The starting design is a nanobody that sits against the β-strands of a DUF2071 domain-containing protein, making most of its contacts through CDR2.

Target sequence: MKIPVIHGYIERRLLINYTVDPEIVSGILPGPFRPKLYKGKAIVGICLIRLKHIKPKGIPDFLGIGSENAAHRIAVEWDEEGILKEGVYIPRRDTSSRINAVVGGRIFPGKHHLATFDVKEKQHAYHIDILSSDQTFVSISAALADTFTNDSIFGTLDEVADFFEKGCDGYSPNGKSFDGLRLHTYQWKVKPLKVDHLSSSFFEDEHIFPKNSISFDNAILMENIEHEWHSLPVNHISSLRKIYS

Starting nanobody: QVQLVETGGGLVQPGGSLRLSCAASGFTVSSYVMGWARQVPGKGLEWVSYILLYGLTPYQSSVKGRFTISRDNAKSTVYLQMNSLKPEDTAVYYCARLSVSKVSEGKRPSKDYWGQGTQVTVSS

The predicted pose of the binder on its target:
Amino acid sequence: MKIPVIHGYIERRLLINYTVDPEIVSGILPGPFRPKLYKGKAIVGICLIRLKHIKPKGIPDFLGIGSENAAHRIAVEWDEEGILKEGVYIPRRDTSSRINAVVGGRIFPGKHHLATFDVKEKQHAYHIDILSSDQTFVSISAALADTFTNDSIFGTLDEVADFFEKGCDGYSPNGKSFDGLRLHTYQWKVKPLKVDHLSSSFFEDEHIFPKNSISFDNAILMENIEHEWHSLPVNHISSLRKIYS
Amino acid sequence: QVQLVETGGGLVQPGGSLRLSCAASGFTVSSYVMGWARQVPGKGLEWVSYILLYGLTPYQSSVKGRFTISRDNAKSTVYLQMNSLKPEDTAVYYCARLSVSKVSEGKRPSKDYWGQGTQVTVSS
Repeated sequence: MKIPVIHGYIERRLLINYTVDPEIVSGILPGPFRPKLYKGKAIVGICLIRLKHIKPKGIPDFLGIGSENAAHRIAVEWDEEGILKEGVYIPRRDTSSRINAVVGGRIFPGKHHLATFDVKEKQHAYHIDILSSDQTFVSISAALADTFTNDSIFGTLDEVADFFEKGCDGYSPNGKSFDGLRLHTYQWKVKPLKVDHLSSSFFEDEHIFPKNSISFDNAILMENIEHEWHSLPVNHISSLRKIYS
Repeated sequence: QVQLVETGGGLVQPGGSLRLSCAASGFTVSSYVMGWARQVPGKGLEWVSYILLYGLTPYQSSVKGRFTISRDNAKSTVYLQMNSLKPEDTAVYYCARLSVSKVSEGKRPSKDYWGQGTQVTVSS
């Protein structure tokens, strides 16, 4: 059975970014992936997405589903037949949808953990707590900013946008193989966020990320972006995983 | 100066209840993820429960349904109500403030802060 193209809207996406010592991230990543670096640092983060009208392409919007979702992600690159490829590795996904939690990683690419999302948002002020079934949590307080932070390794909003726009392919672990998904957004528009508070059990786990090896860098917002999800074949990348293992 | 002071420990019979309190000073409690951890004899430190910024409360599976974390922001106090106590709940209980990235102030996030601990002993 062919997996259909999925259509929907990103109603609100927060992209929360950290810098990490590259050697730490290299130790996490399965072959063939290596960190995609910016100014000598690996870039990791959490994507918090409210999706709306998610359905097979060609089906009316009112039959689509909405959900709150989180993806923990690592910017990666790899070599494939002499060609440099870019994308994200997604060690975990979390969803408010029981449907996504049951079908993800079985019928649809990417295993999803069921999580509770407590979202309080008004006029671009965001207060989001996430608690997953395995007790992984995220807590953030953020708001739309007038300007991009001067403290970021990226320097400007355009530089961070350019870094992420190129990497639309995502791979999630599936046993000794991967699940692959391409996110095609119809527009790539970002706005800066000011983060007042951030906690992440995943990125603050010192068994993985030693003290001072990881730092918050920036956060950006996307809103009302129409998009498609395309399933990716995984034979090539799974073959490379075996070679590098 | 950040301080966390735990009280409310003691000796209790199996099936009994205790309420632990954590008095916090030097910071705004509601701005941080607060939690309880315990040092069980012969085992390492293990997390018991958290209270997130806006009210979600994760619990370790062995205590879920028996323990309840809460906070009173006006009193800068975090509580752990422990009901239906079992001998395996015997431990030193610590209040903790988890690491937080504070971007708006340009400060590096602090390592976790811990109190001195309070002993809970569940025995016949």

Residues are numbered sequentially along each chain, not by an antibody scheme. The binder's Tyr50 and Leu52 rest on target Phe137, its Tyr54 lies against His127 and Asp129, and its Leu56 and Pro58 meet Leu131. From CDR3, Val100 touches target His197, while Val103 reaches Val195 and Phe216. All structures and outcomes here are computed, not measured. Each trial makes one swap in the incumbent, the best design so far.

Trial 1 puts tyrosine in place of Pro58 in CDR2, and the prediction flags a possible gain in affinity. Proline touches only target Leu131. Tyrosine keeps that contact and also lies against Gln135 and hydrogen-bonds to it, so a ring with a polar tip seems to suit this mixed surface. The pose shifts, and binder Tyr50 gains a hydrogen bond to the Gln135 backbone as binder Tyr59 loses its bond to that residue. The swap is carried forward.

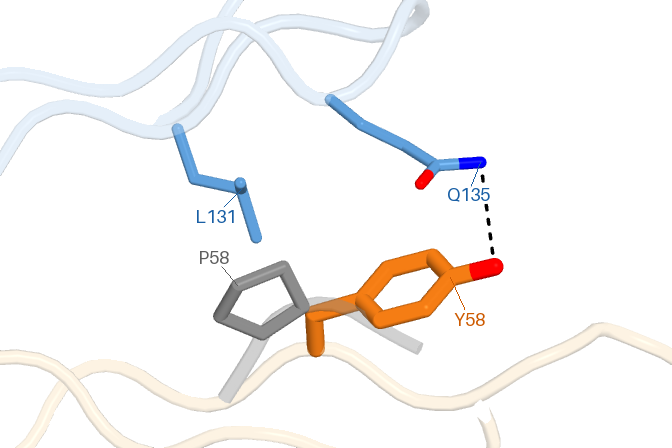
Tyrosine (orange) in place of Pro58 (gray), with target Leu131 and Gln135 in blue. Only one of the repeated predictions is pictured each time, with dashes for its possible hydrogen bonds; only those that persist from model to model count as bonds in the text.

In trial 2, tyrosine in place of Leu53 in CDR2 yields a binder predicted to grip the target far less firmly than the incumbent. Leucine rests against target Ser139, whereas the variant cannot be placed reliably. The ring may be too bulky for this spot. Leu53 stays.

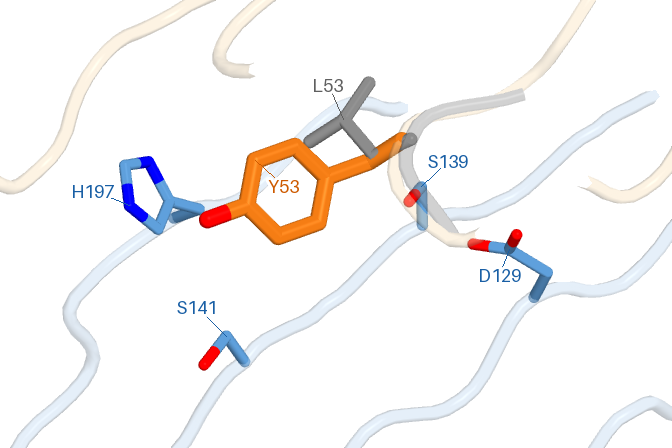
Tyrosine in place of Leu53, with target Asp129, Ser139, Ser141 and His197.

Trial 3 tries valine in place of Tyr58, and the binder's modelled hold is much weaker. Tyrosine engages target Leu131 and Gln135, but with valine no dependable pose emerges. A short, branched side chain probably cannot span the two, although proline supported a pose here, so reach alone is an incomplete explanation. Tyr58 is retained.

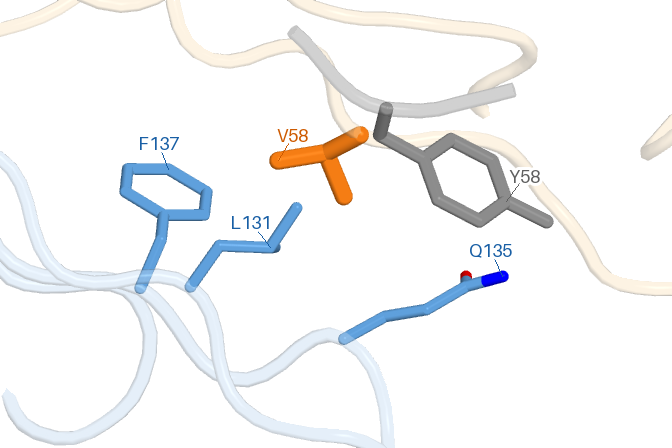
Valine in place of Tyr58, with target Leu131, Gln135 and Phe137.

With asparagine in place of Tyr50 in trial 4, the predicted strength of binding shrinks. This CDR2 tyrosine covers target Leu131 and Phe137 while hydrogen-bonding to the Gln135 backbone. The variant's placement is uncertain, but a small amide is presumably a poor substitute for a ring against two hydrophobic residues. The incumbent stands.

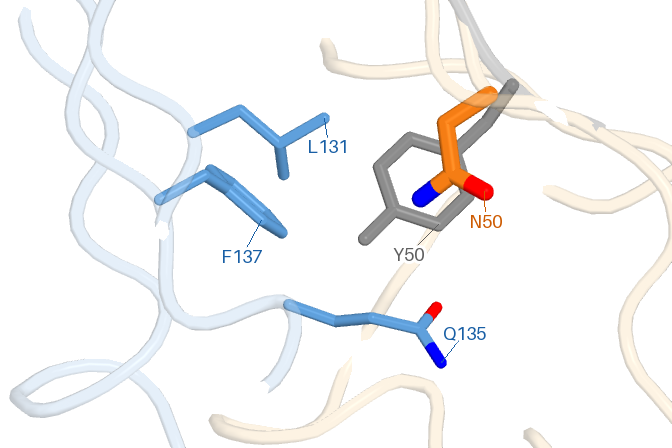
Asparagine in place of Tyr50, with target Leu131, Gln135 and Phe137.

Trial 5 places aspartate in place of Ser101 in CDR3, and this variant is expected to bind less tightly than the incumbent. Serine grazes target Asp205, while aspartate finds no lasting partner. The pose shifts, and binder Tyr54 loses contacts with target Lys120 and Ser141. Repulsion from the acidic loop bearing Glu204 and Asp205 is a plausible cause. The swap is dropped.

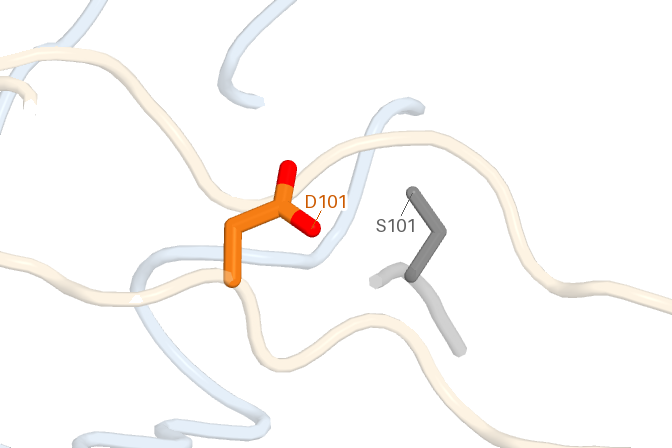
Aspartate in place of Ser101, with the old binder laid onto the new pose and no target residue close enough to draw.

Trial 6 puts glutamine in place of Lys107 in CDR3, and the prediction suggests little or no change in affinity. Lysine has no consistent contact in this incumbent, and glutamine only brushes target His207. Contacts gained and lost elsewhere appear to balance. Lys107 stays.

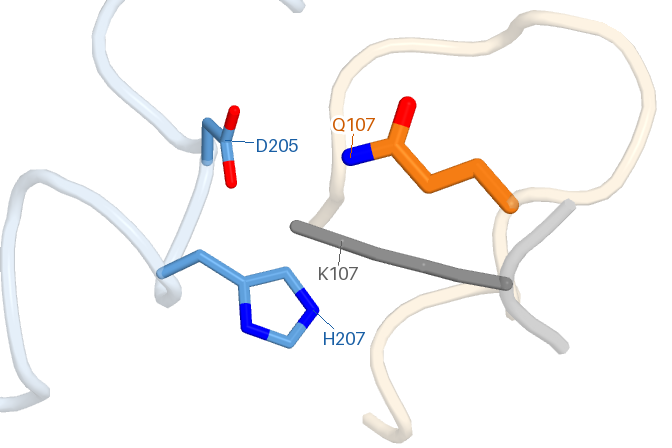
Glutamine in place of Lys107, with target Asp205 and His207.

In trial 7, threonine in place of Leu53 yields a binder computed to grip less firmly than the incumbent. Leucine's packing against target Ser139 gives way to a hydrogen bond, the pose shifts, and binder Tyr54 loses touch with target Ile140. A new hydrogen bond must compete with water, and this one apparently does not repay the lost packing. The incumbent is kept.

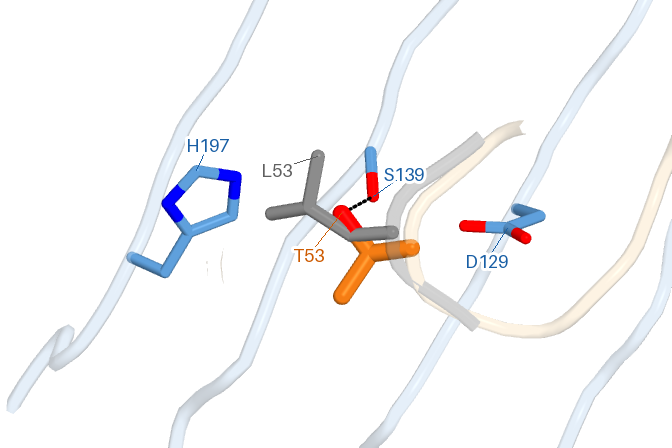
Threonine in place of Leu53, with target Asp129, Ser139 and His197.

Trial 8 tries phenylalanine in place of Tyr54 in CDR2, and the binder's predicted hold is stronger. The ring still lies against target His127, Asp129, Ile140 and Ser141. The backbone hydrogen bond to Asp129 persists, though the one to Lys120 is absent. These contacts do not explain the gain; perhaps removing a hydroxyl with no steady target partner lowers the cost of burying the ring. Phe54 joins Tyr58 in the incumbent.

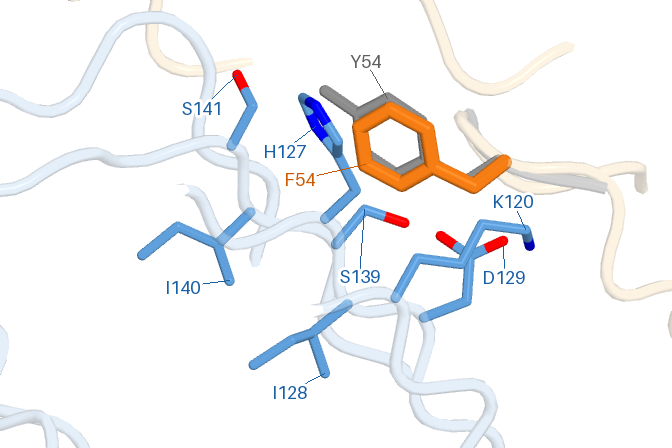
Phenylalanine in place of Tyr54, with target residues including His127, Asp129, Ile140 and Ser141.

With serine in place of Phe54 in trial 9, the modelled strength of binding falls. Serine adds a side-chain hydrogen bond to target Asp129 and touches Asp118, but gives up His127, Ile140 and Ser141. As the pose shifts, binder Leu53 also parts from target Ser139. The broad face of a ring seems to be worth more here than an extra polar contact. Phe54 remains.

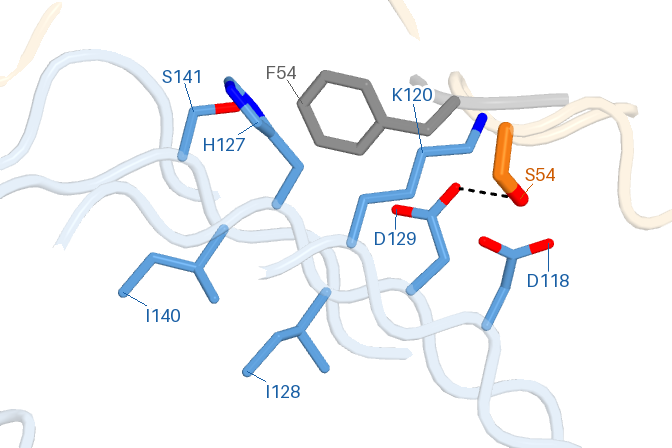
Serine in place of Phe54, with target residues including Asp118, His127, Asp129, Ile140 and Ser141.

Trial 10 puts aspartate in place of Leu53, and this variant is predicted to bind far less tightly than the incumbent. Leucine now lies against target Ser139 and His197, with a backbone hydrogen bond to Ser139. Aspartate leaves the complex without a trustworthy arrangement, possibly because it replaces nonpolar surface with a negative charge near target Asp129. The swap is set aside.

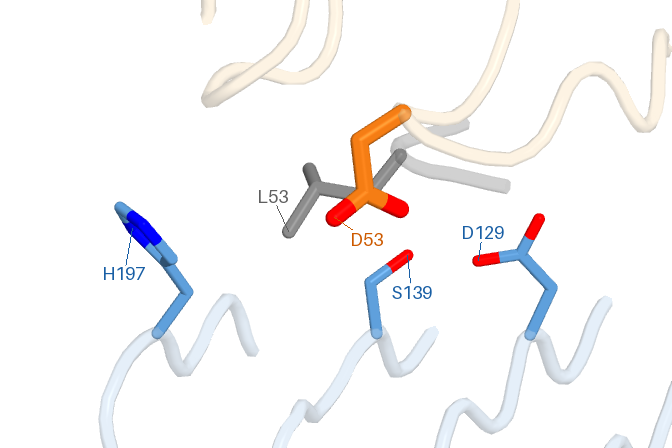
Aspartate in place of Leu53, with the variant laid onto the earlier pose beside target Asp129, Ser139 and His197.

Trial 11 tries proline in place of Leu52 in CDR2, and the prediction flags a possible large loss of affinity. Leucine contacts target Asp129 and Phe137, while the variant has no well-defined placement. Proline restricts the backbone and lacks an amide hydrogen, so it may distort the loop as well as remove packing. Leu52 stays.

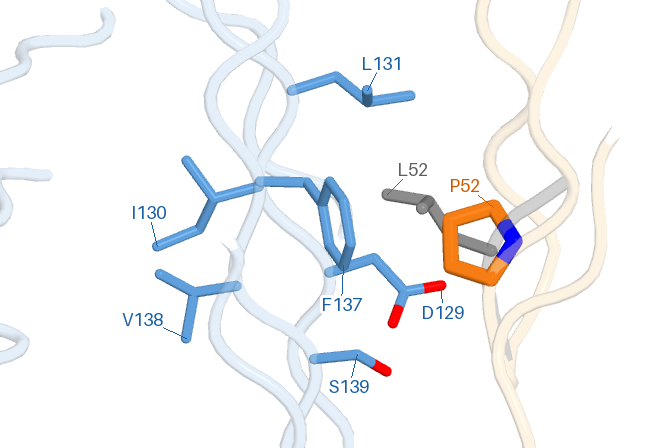
Proline in place of Leu52, with target residues including Asp129, Leu131 and Phe137.

In trial 12, isoleucine in place of Ser101 yields a binder expected to grip far more firmly than the incumbent. Serine has no stable contact at this stage. Isoleucine nestles against target Leu198, Glu204 and Phe216, and its backbone hydrogen-bonds to that of Leu198. Nearby, binder Val100 and Lys102 gain contact with target His197, and binder Val103 pairs its backbone with that of target Asp196. The hydrophobic, β-branched side chain appears to anchor CDR3 alongside the target strand. The swap is carried forward.

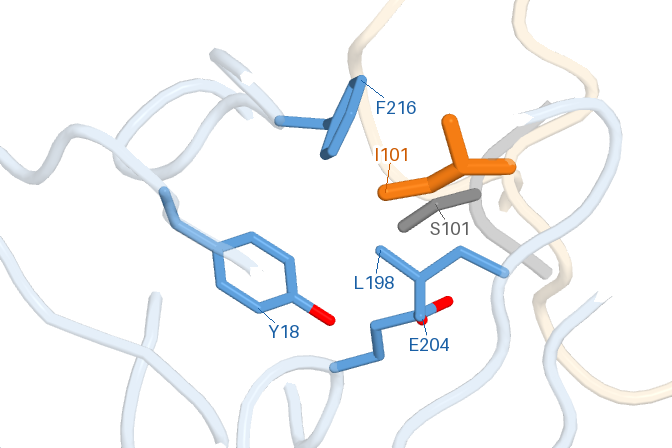
Isoleucine in place of Ser101, with target Tyr18, Leu198, Glu204 and Phe216.

Trial 13 puts leucine in place of Arg108 in CDR3, and the binder's computed hold is much weaker. Arginine touches and hydrogen-bonds to target Asn212, whereas leucine makes no sustained contact. Binder Ser99 also loses its hydrogen bonds to target Ser199 and Glu204, which suggests that the long, polar arginine helps position other parts of the loop. Arg108 is retained.

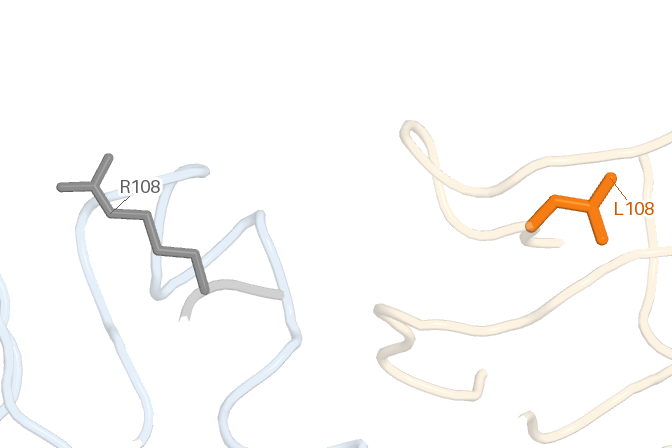
Leucine in place of Arg108, with the old binder laid onto the new pose and no target residue close enough to draw.

With leucine in place of Val33 in trial 14, the predicted strength of binding declines. Both side chains reach from CDR1 to target Phe137, and leucine also meets Ser199. Binder Arg108 and Ser110 gain hydrogen bonds, but binder Ser99 loses its packing against target Glu204, and binder Lys107 its backbone bond to target Ser215. This exchange does not clearly explain the decline, though the larger side chain may nudge CDR3. Val33 stays.

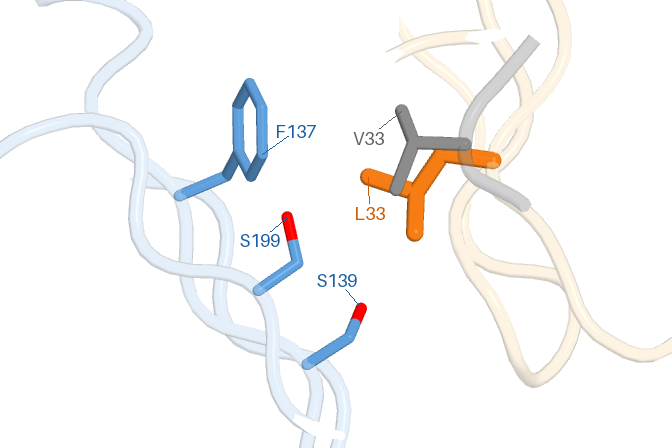
Leucine in place of Val33, with target Phe137, Ser139 and Ser199.

The best design overall is the one from trial 12, with phenylalanine in place of Tyr54, tyrosine in place of Pro58 and isoleucine in place of Ser101. It is predicted to bind far better than the starting design, and its interface is modelled with confidence.

Final nanobody: QVQLVETGGGLVQPGGSLRLSCAASGFTVSSYVMGWARQVPGKGLEWVSYILLFGLTYYQSSVKGRFTISRDNAKSTVYLQMNSLKPEDTAVYYCARLSVIKVSEGKRPSKDYWGQGTQVTVSS

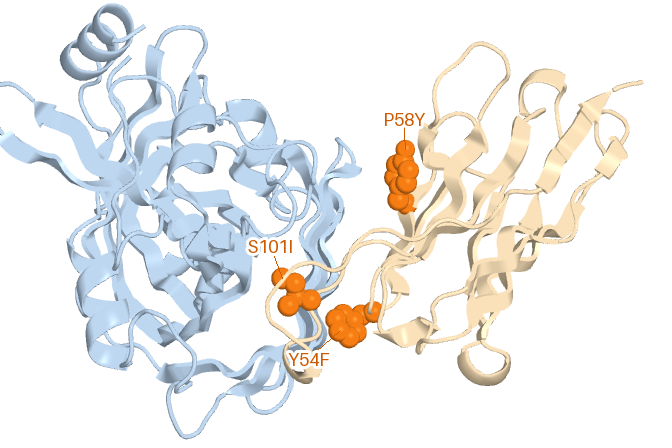
The final complex, with the target pale blue, the binder pale orange and the side chains that differ from the start as orange spheres.

Against this target, the predictions favor a binder that engages the strands with both CDR2 and CDR3. In CDR2, they prefer tyrosines at 50 and 58, which combine packing against target Leu131 with hydrogen bonds to Gln135. They also favor leucines at 52 and 53, and a phenylalanine ring at 54 against target His127, Asp129 and Ile140. In CDR3, they favor hydrophobic isoleucine at 101, against target Leu198 and Phe216, and arginine at 108, reaching target Asn212.

The predictions argue against small side chains at binder positions 50, 54 and 58, proline at 52, and an aromatic, small polar or acidic residue at 53. They likewise disfavor a negative charge at 101 and leucine at 33 or 108. Where a swap trades close nonpolar packing for a side-chain hydrogen bond, as at 53 and 54, they favor keeping the packing.